# Shaping a nanobody against a Pseudomonas DUF6957 protein

The target is a DUF6957 family protein from Pseudomonas, or possibly one domain of it. The modelled site spans loops, strands and helices, with both polar and nonpolar surfaces.

Target sequence: MAAKTFPGKAFCVVKQWILIDLTVTPVEREKLTSLGLLPMTLFAHEIVLDSKGRFQSGMWVRSNFGKSFTEDYMFETKSTVYLLWGSGLRKEASIGAAFSMKAA

Starting nanobody: QVQLVESGGGLVQAGGSLRLSCAASESISDFNFMGWFRQAPGPEREFVATIEWPLGSTYYRNSVKGRFTISRDNAKNTVYLQMNNMKPEDTAVYYCAARDDDVSPSSELYQYWGQGTQVTVSS

The predicted pose of the binder on its target:
């Protein structure tokens, strides 16, 4: 079903996932919305399967901004639909913390 | 086939200013983050500054906050680093970097890198 909803896009099944709500201003939220983006990103401790072989199973993954989050398990980014397996966490963080910037 | 080309490096006296440019071969609106790293004589390339798109948020290494400013010009496909009140410790090769995708240990945190431009601050 995900392949029909997101034709041509890679799919990545992940476990031990964390959805991150990004701390943004109302103006920033409005800008993201105008570009079809969410103030959200994903970190997952374990990739189970990446449909296009870009990411190695067993390793972690950190996404860019999300484009959609549907059915409580399909988190879409520019390149990937993440299929959220099992239970996970939902946290808030700054953009810098979520993207692991070395801003010291 | 993304290419990043740095320019604007050179010799400057302590307290002086330089402006680095990083021209991209593709639209920089495709890059979620662009930024600058530097490598002095020593083992590690260190983070200097980065700018996020589409929100324009900026992030700086603590030792350059208040002295360096990163900015972007999407029309010119260029990112700038304005370096003011420069110190000898800022002497390094400065590298431009860009990121456009989700990342994993089997991939780089920044996917595209320039060749670097030398900045030398004399005392």
């Amino acid at each position: 079903m995900a392949a029909k909803t997101f034709p041509g896009k890679a799919f990545c099944v992940v476990k031990q996932w964390i959805l991150i709500d990004l701390t943004v201003t109302p103006v920033e939220r409005e800008k993201l919305t105008s570009l079809g983006l969410l103030p959200m990103t994903l970190f997952a401790h374990e990739i189970v399967l990446d449909s296009k072989g870009r990411f190695q199973s067993g390793m972690w993954v950190r996404s860019n901004f999300g484009k959609s989050f549907t059915e409580d398990y399909m988190f879409e980014t520019k390149s990937t639909v993440y299929l959220l397996w099992g239970s996970g966490l939902r946290k808030e963080a700054s953009i810098g913390a979520a993207f692991s910037m070395k801003a010291a | 086939q993304v290419q990043l080309v740095e320019s604007g490096g050179g010799l400057v006296q302590a307290g002086g200013s330089l402006r680095l440019s990083c021209a991209a071969s593709e639209s920089i609106s495709d890059f979620n983050f662009m930024g600058w790293f530097r490598q002095a004589p020593g083992p590690e390339r260190e983070f200097v500054a980065t700018i996020e798109w589409p929100l324009g948020s900026t992030y700086y290494r603590n030792s350059v906050k208040g002295r360096f400013t990163i900015s972007r010009d999407n029309a010119k496909n260029t990112v700038y680093l304005q370096m003011n009140n420069m110190k000898p410790e800022d002497t390094a090769v400065y590298y431009c970097a860009a990121r456009d995708d989700d990342v994993s240990p089997s991939s780089e945190l920044y996917q595209y890198w320039g060749q670097g431009t030398q900045v030398t601050v004399s005392s």

All structures and outcomes here are computed, and none is confirmed by experiment. Numbering runs sequentially along each chain, following no antibody scheme, and residues are the binder's unless marked as the target's.

## Leucine in place of Ser57, serine in place of Pro105

Ser57 in CDR2 grazes target Ile95, while Pro105 in CDR3 rests on target Met59 and Trp60. Is this variant predicted to bind more strongly?

Yes, it appears to, and it becomes the running best. Leu57 settles against target Ile95. Ser105 keeps proline's contacts and hydrogen-bonds to the target's Trp60 backbone through both its backbone and its side chain. Either swap could be responsible.

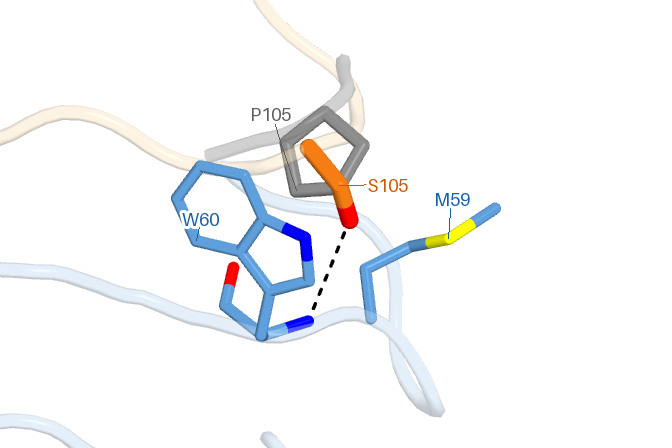
Serine in place of Pro105 beside target Met59 and Trp60, with the old side chain gray, the new orange and the target's residues blue. These views use one predicted model apiece and draw its polar contacts as dashes; a bond that most other predictions lack is treated as absent in the text.

## Glycine in place of Ser104, aspartate in place of Ser106

These serines hydrogen-bond to the target backbone at Trp60 and Gln56 respectively, and Ser104 also touches target Phe55. Is predicted binding gained or reduced?

Reduced. Both replacements merely skim the target, so the missing hydrogen bonds are a likely cause.

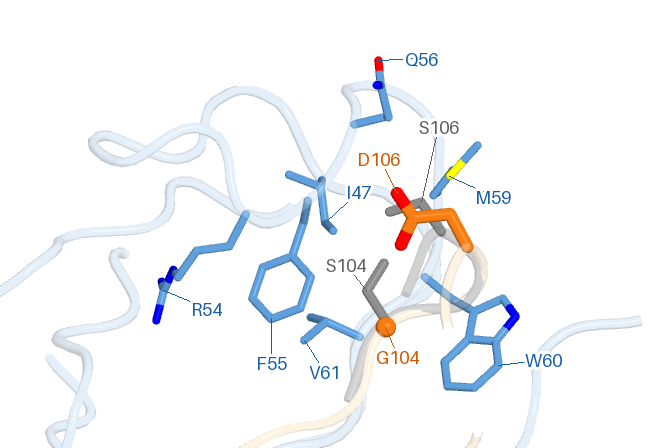
Glycine and aspartate in place of Ser104 and Ser106, near target Phe55, Gln56 and Trp60.

## Leucines in place of Asn32 and Glu52

Asn32 in CDR1 hydrogen-bonds to target Asn64, and Glu52 in CDR2 lies against target Phe65. What happens to binding if we go with both leucines?

It is predicted to improve, and both join the running best. Leu32 reaches target Asn64, Phe65 and Phe99, while Leu52 stays on target Phe65. These aromatic rings probably prefer nonpolar neighbours, though neither swap is tested alone.

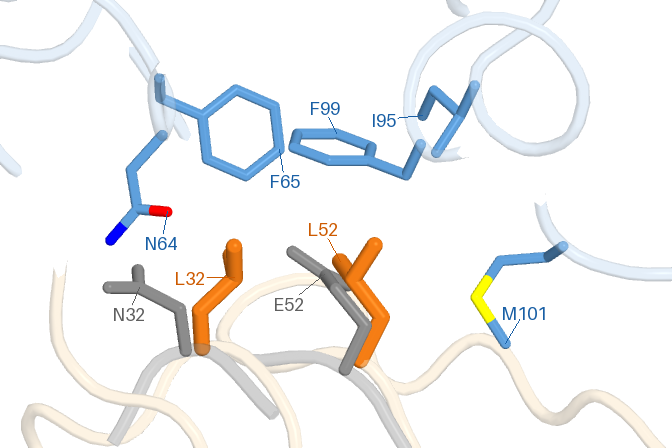
Leucines in place of Asn32 and Glu52, near target Asn64, Phe65 and Phe99.

## Serine in place of Asp102

Asp102 in CDR3 sits against target Ser63 and hydrogen-bonds to the target's Thr77, Tyr82 and Asn64 backbone. Is serine bad news for binding?

Yes, predicted binding is far weaker. Ser102 touches target Phe55 but keeps only the bond to target Tyr82. A short, neutral side chain probably cannot satisfy this cluster of hydrogen-bond donors.

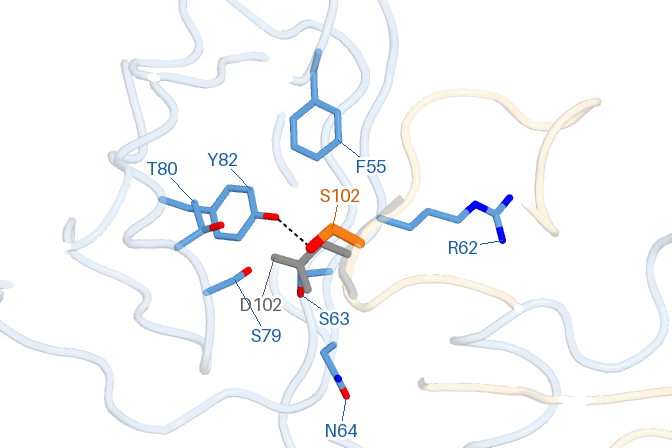
Serine in place of Asp102, near target Phe55, Asn64 and Tyr82.

## Arginine in place of Tyr59

Tyr59 in CDR2 leans on target Gly96 and Met101. If you tried arginine, what would you anticipate?

A decline is predicted. Arg59 only brushes target Ser100, and Phe33 also loses target Met101. An aromatic ring likely suits this nonpolar patch better than a flexible, charged chain.

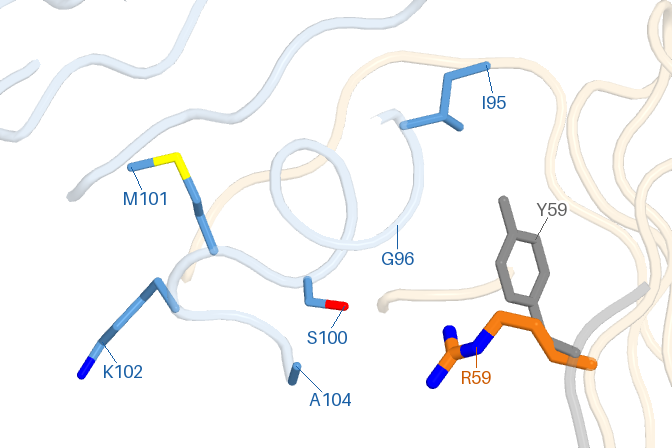
Arginine in place of Tyr59, near target Gly96, Ser100 and Met101.

## Asparagine in place of Asp102

Asp102 offers a carboxylate to the target's Thr77, Tyr82 and Asn64 backbone. Is the amide version predicted to bind more strongly?

No, it appears to bind more weakly. Asn102 bonds to target Ser79, Thr80 and Tyr82, but lets go of target Thr77 and Asn64. With size nearly unchanged, the result suggests that this pocket prefers a charged acceptor.

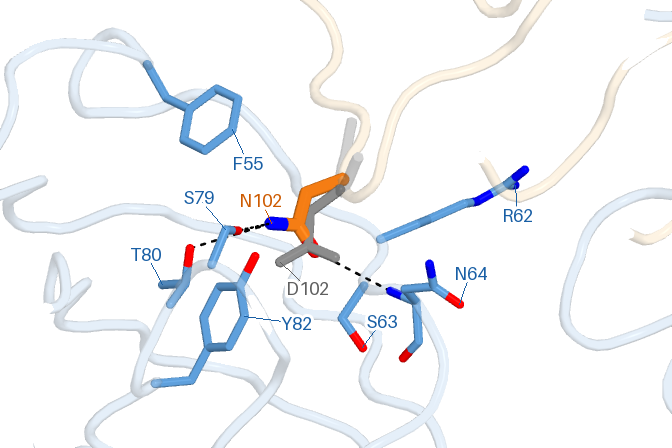
Asparagine in place of Asp102, near target Ser79, Thr80 and Tyr82.

## Glycine in place of Leu55, threonine in place of Ser106

Leu55 in CDR2 lies along a target helix at Glu28, Lys31 and Leu32, while Ser106 now just grazes target Trp60. Is predicted binding gained or reduced?

Reduced. Neither new residue holds a lasting contact, although Leu57 reaches target Glu28. Losing leucine's cover of the helix is a plausible cost, but this step cannot separate the swaps.

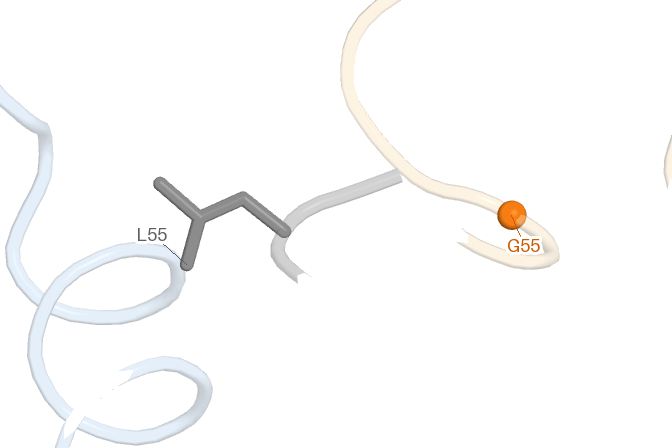
Glycine in place of Leu55, with the old binder laid onto the new pose and no target residue near enough to draw.

## Arginine in place of Leu52, aspartate in place of Ser104

Leu52 touches target Phe65, and Ser104 meets the target's Phe55 and Trp60 backbone. What happens to binding with these charges added?

It gets far weaker in the prediction, and the pose shifts. Asp104 forms a salt bridge with target Arg62, but Arg52 brings a like charge near that same residue. Repulsion may contribute, as may Leu32 and Phe33 coming away from target Phe99.

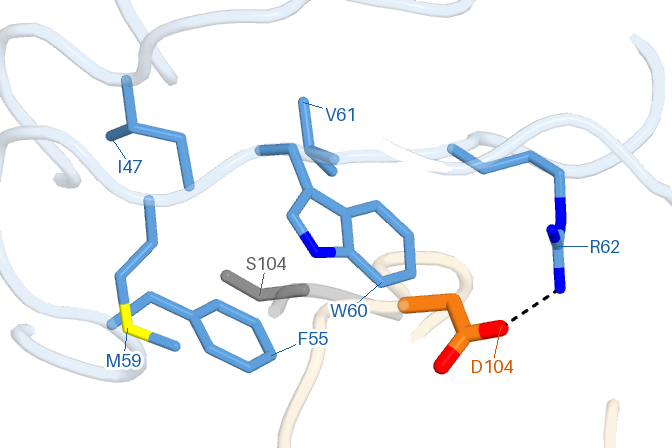
Aspartate in place of Ser104, near target Phe55, Trp60 and Arg62.

## Phenylalanine in place of Leu52, lysine in place of Asp101

Leu52 rests on target Phe65, and Asp101 hydrogen-bonds to target Ser79. Are these swaps bad news?

Yes, predicted binding falls steeply. Phe52 touches target Phe65 and Ile95, while Lys101 loses the hydrogen bond and hardly reaches target Asn64. The ring's bulk, the reversed charge or both could be at fault.

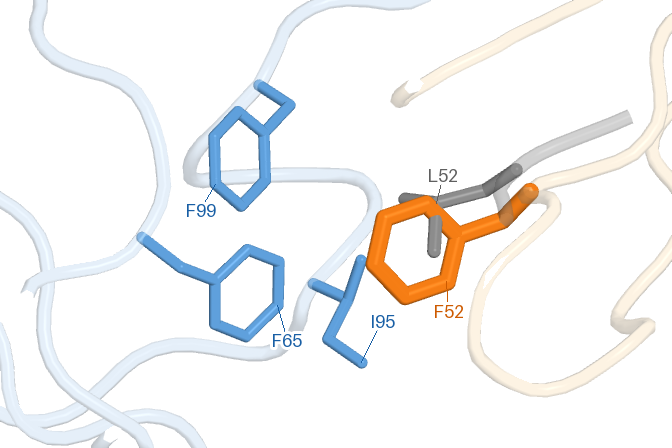
Phenylalanine in place of Leu52, near target Phe65, Ile95 and Phe99.

## Aspartate in place of Val103

Val103 pairs backbone to backbone with target Arg62. What outcome would you anticipate from aspartate?

A decline in predicted binding. Asp103 enters the target's polar pocket around Thr77 and Tyr82, taking over Asp102's contacts with target Ser63 and Asn64 and abandoning the backbone pairing. The neighbouring carboxylates seem to compete, pulling the loop out of register.

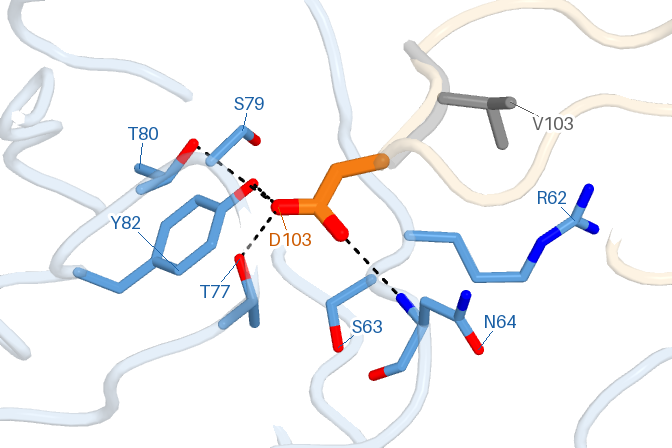
Aspartate in place of Val103, near target Arg62, Thr77 and Tyr82.

## Leucine in place of Ser105

Ser105 lies against target Met59 and Trp60, hydrogen-bonding to the latter's backbone. Is the leucine variant predicted to bind more strongly?

No, it appears far weaker. Leu105 retains only the contact with target Met59. Unlike the original proline, leucine has a backbone NH, so serine's small size and hydroxyl probably matter too.

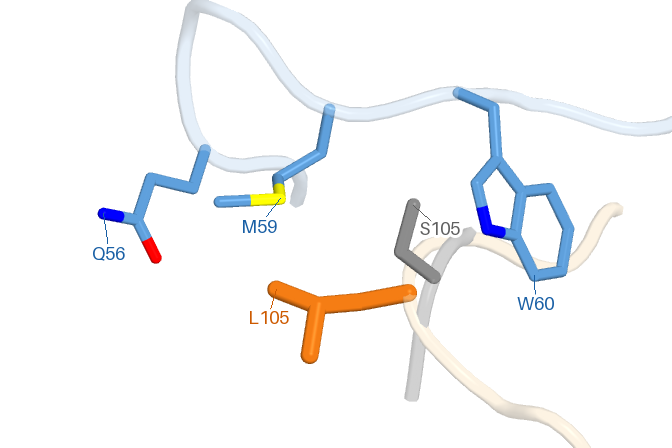
Leucine in place of Ser105, near target Gln56, Met59 and Trp60.

## Tyrosine in place of Leu109

Leu109 in CDR3 has no consistent contact with the target. Is predicted binding gained or reduced with tyrosine?

Gained, and the swap enters the running best. Tyr109 hydrogen-bonds to the target's Phe99 backbone, and Asp100's backbone gains a bond to target Asn64. The longer, hydroxyl-tipped side chain apparently reaches a partner that leucine cannot.

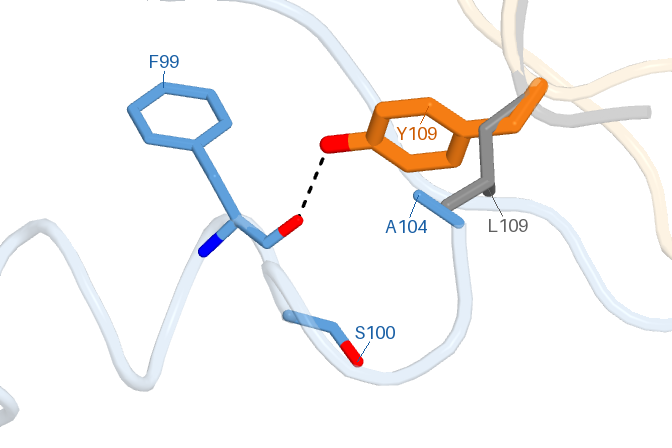
Tyrosine in place of Leu109, near target Phe99, Ser100 and Ala104.

## Methionine in place of Leu55, leucine in place of Tyr110

Leu55 covers target Glu28, Lys31 and Leu32, while Tyr110 in CDR3 skims target Met101. What happens to binding in this step?

It is predicted to get much weaker. Met55 trades target Glu28 for target Phe65, which Pro54 loses, and Leu110 makes no lasting contact. Methionine may disturb CDR2's seating, or Tyr110 may support its own loop; the contacts do not settle it.

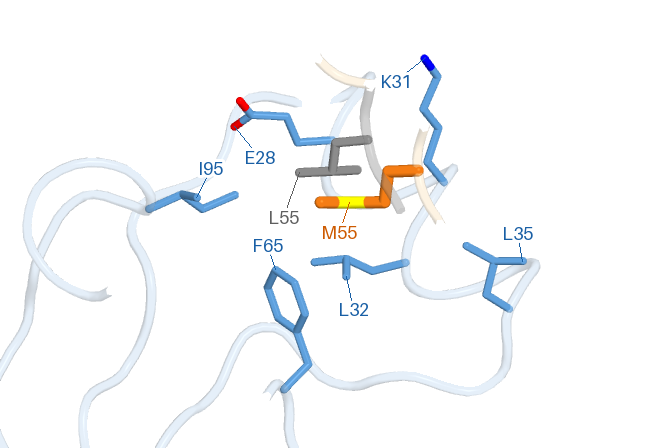
Methionine in place of Leu55, near target Glu28, Lys31, Leu32 and Phe65.

## Glutamate in place of Arg99, glycine in place of Tyr109

In CDR3, Arg99 hydrogen-bonds to target Asn64, and Tyr109 to the target's Phe99 backbone. Is this pair bad news?

Neither good nor bad: predicted binding is about the same, and the running best stands. Glu99 forms a salt bridge with target Arg62, while Gly109 falls out of contact. A gain and a loss may be cancelling.

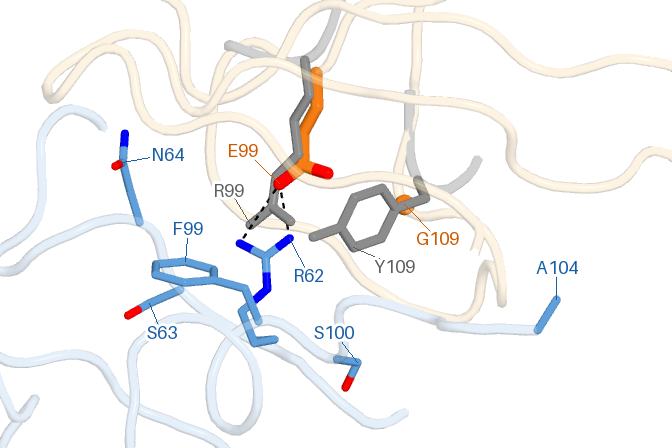
Glutamate and glycine in place of Arg99 and Tyr109, near target Arg62, Asn64 and Phe99.

## Threonine in place of Asp102, phenylalanine in place of Tyr110

Asp102 fills the target's polar pocket, and Tyr110 lightly touches target Met101. What would you anticipate from these swaps?

A large predicted decline. Thr102 meets target Phe55 but makes none of aspartate's hydrogen bonds, and Phe110 has no firm contact. The resemblance to serine at 102 points to the lost bonds, though Phe110 may contribute.

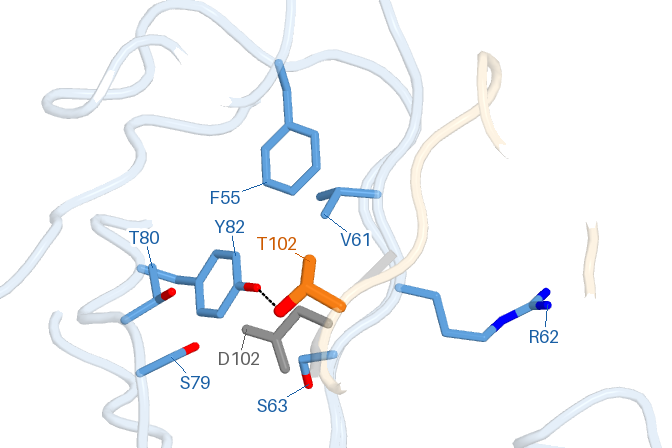
Threonine in place of Asp102, near target Phe55, Ser63 and Tyr82.

## Asparagine in place of Asp100, glutamate in place of Asp102

Asp100 has a salt bridge to target Lys78 and a backbone bond to target Asn64, while Asp102 holds the pocket. Is this variant predicted to bind more strongly?

No, it appears weaker. Glu102 stays in the pocket but bonds to target Ser79 and Thr80 instead of Tyr82, and Asn100 loses both its interactions. Either glutamate's extra length or the lost salt bridge could explain it.

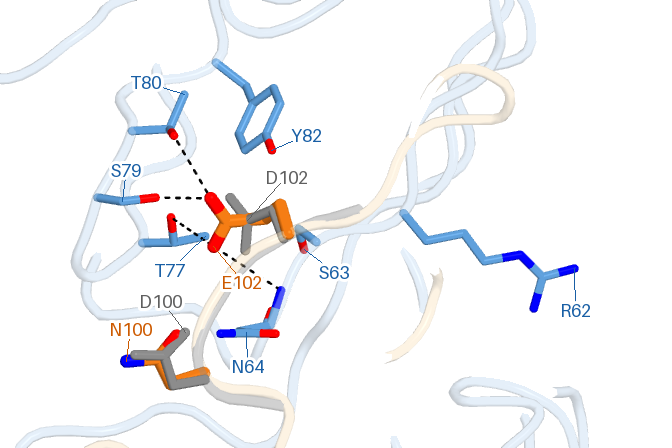
Asparagine and glutamate in place of Asp100 and Asp102, near target Asn64, Thr77 and Tyr82.

## Methionine in place of Leu52

Leu52 now nestles against target Phe65 and Ile95. Is predicted binding gained or reduced with methionine?

Reduced. Met52 keeps those contacts and adds target Phe99, but Arg99 and Asp100 lose their bonds to target Asn64. The longer chain may nudge the neighbouring loop out of position.

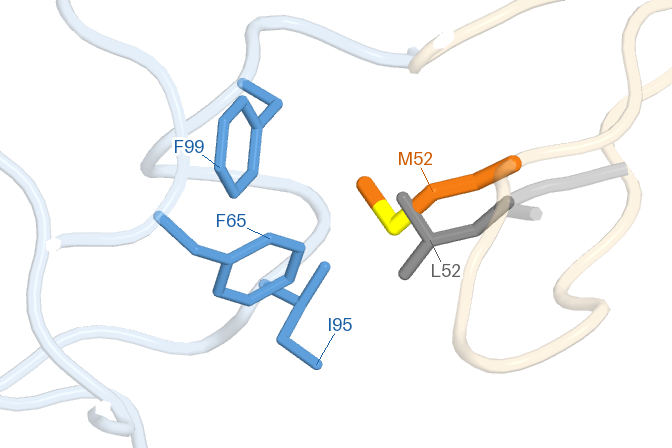
Methionine in place of Leu52, near target Phe65, Ile95 and Phe99.

## Methionine in place of Leu55, asparagine in place of Asp102

Leu55 sits on the target helix, and Asp102 bonds to target Asn64, Thr77 and Tyr82. What happens if we make both swaps?

Predicted binding gets far weaker. Met55 again leaves target Glu28 for Phe65, and Asn102 again bonds to target Ser79, Thr80 and Tyr82. Asparagine alone costs less on an earlier running best, suggesting that methionine adds to the damage.

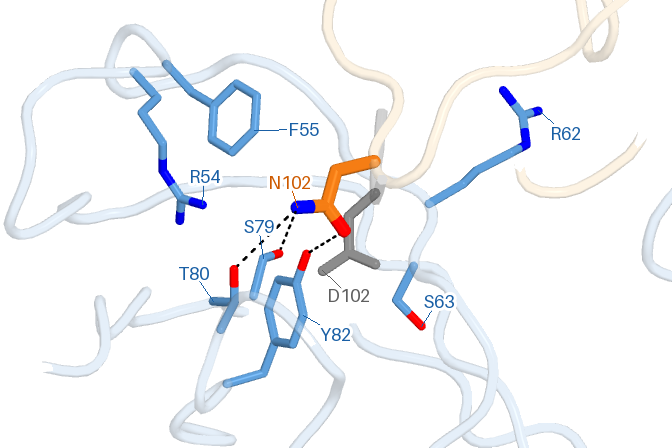
Asparagine in place of Asp102, near target Ser79, Thr80 and Tyr82.

## Phenylalanine in place of Leu52

Leu52 contacts target Phe65 and Ile95. Is phenylalanine, on its own, bad news?

Yes, predicted binding drops sharply. Phe52 adds target Phe99 to those contacts, yet Asp30 loses target Lys78 and Pro54 loses target Leu37. As with methionine, a larger side chain seems to gain local contact at the expense of the wider fit.

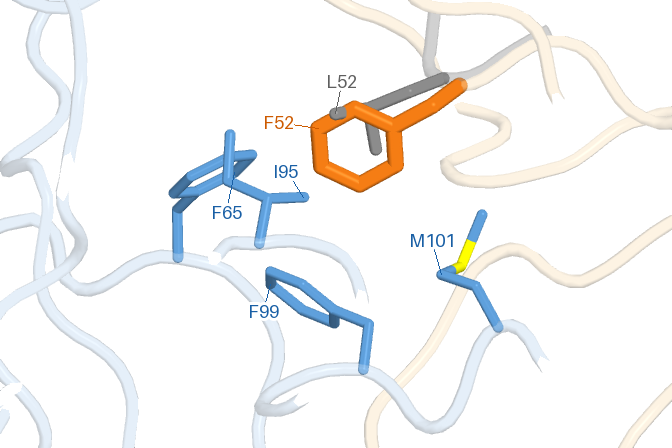
Phenylalanine in place of Leu52, near target Phe65, Ile95, Phe99 and Met101.

## The resulting design and what the target wants

The overall best carries leucines in place of Asn32, Glu52 and Ser57, serine in place of Pro105, and tyrosine in place of Leu109. It is predicted to bind far better than the start, with a confidently modelled interface.

Final sequence: QVQLVESGGGLVQAGGSLRLSCAASESISDFLFMGWFRQAPGPEREFVATILWPLGLTYYRNSVKGRFTISRDNAKNTVYLQMNNMKPEDTAVYYCAARDDDVSSSSEYYQYWGQGTQVTVSS

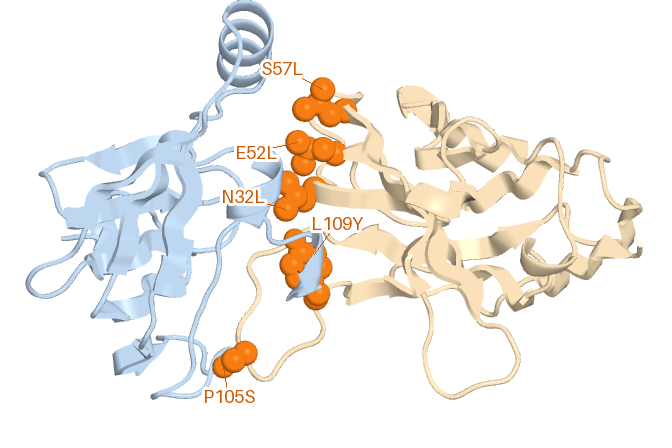
The whole final complex, with the target pale blue, the binder pale orange and side chains that differ from the start as orange spheres.

The predictions favor a CDR3 anchored by aspartate at 102, in the pocket formed by the target's Thr77, Tyr82 and Asn64 backbone. Val103 and small hydroxyl side chains at 104 and 105 follow the target backbone at Arg62 and Trp60. Aspartates at 100 and 101 engage target Lys78 and Ser79, and tyrosine at 109 reaches the target's Phe99 backbone.

In CDR1 and CDR2, they favor nonpolar side chains: leucines at 32 and 52 around target Phe65, leucine at 55 on the helix, and an aromatic ring at 59 against target Met101. Support for the choices at 32, 55, 57, 100, 101 and 104 comes only from paired swaps.

They argue against replacing Asp102, placing a competing acid at 103, or putting a bulky nonpolar residue at 105, arginine at 59 or a side chain larger than leucine at 52. An added contact seems to help only when the rest of the interface stays seated.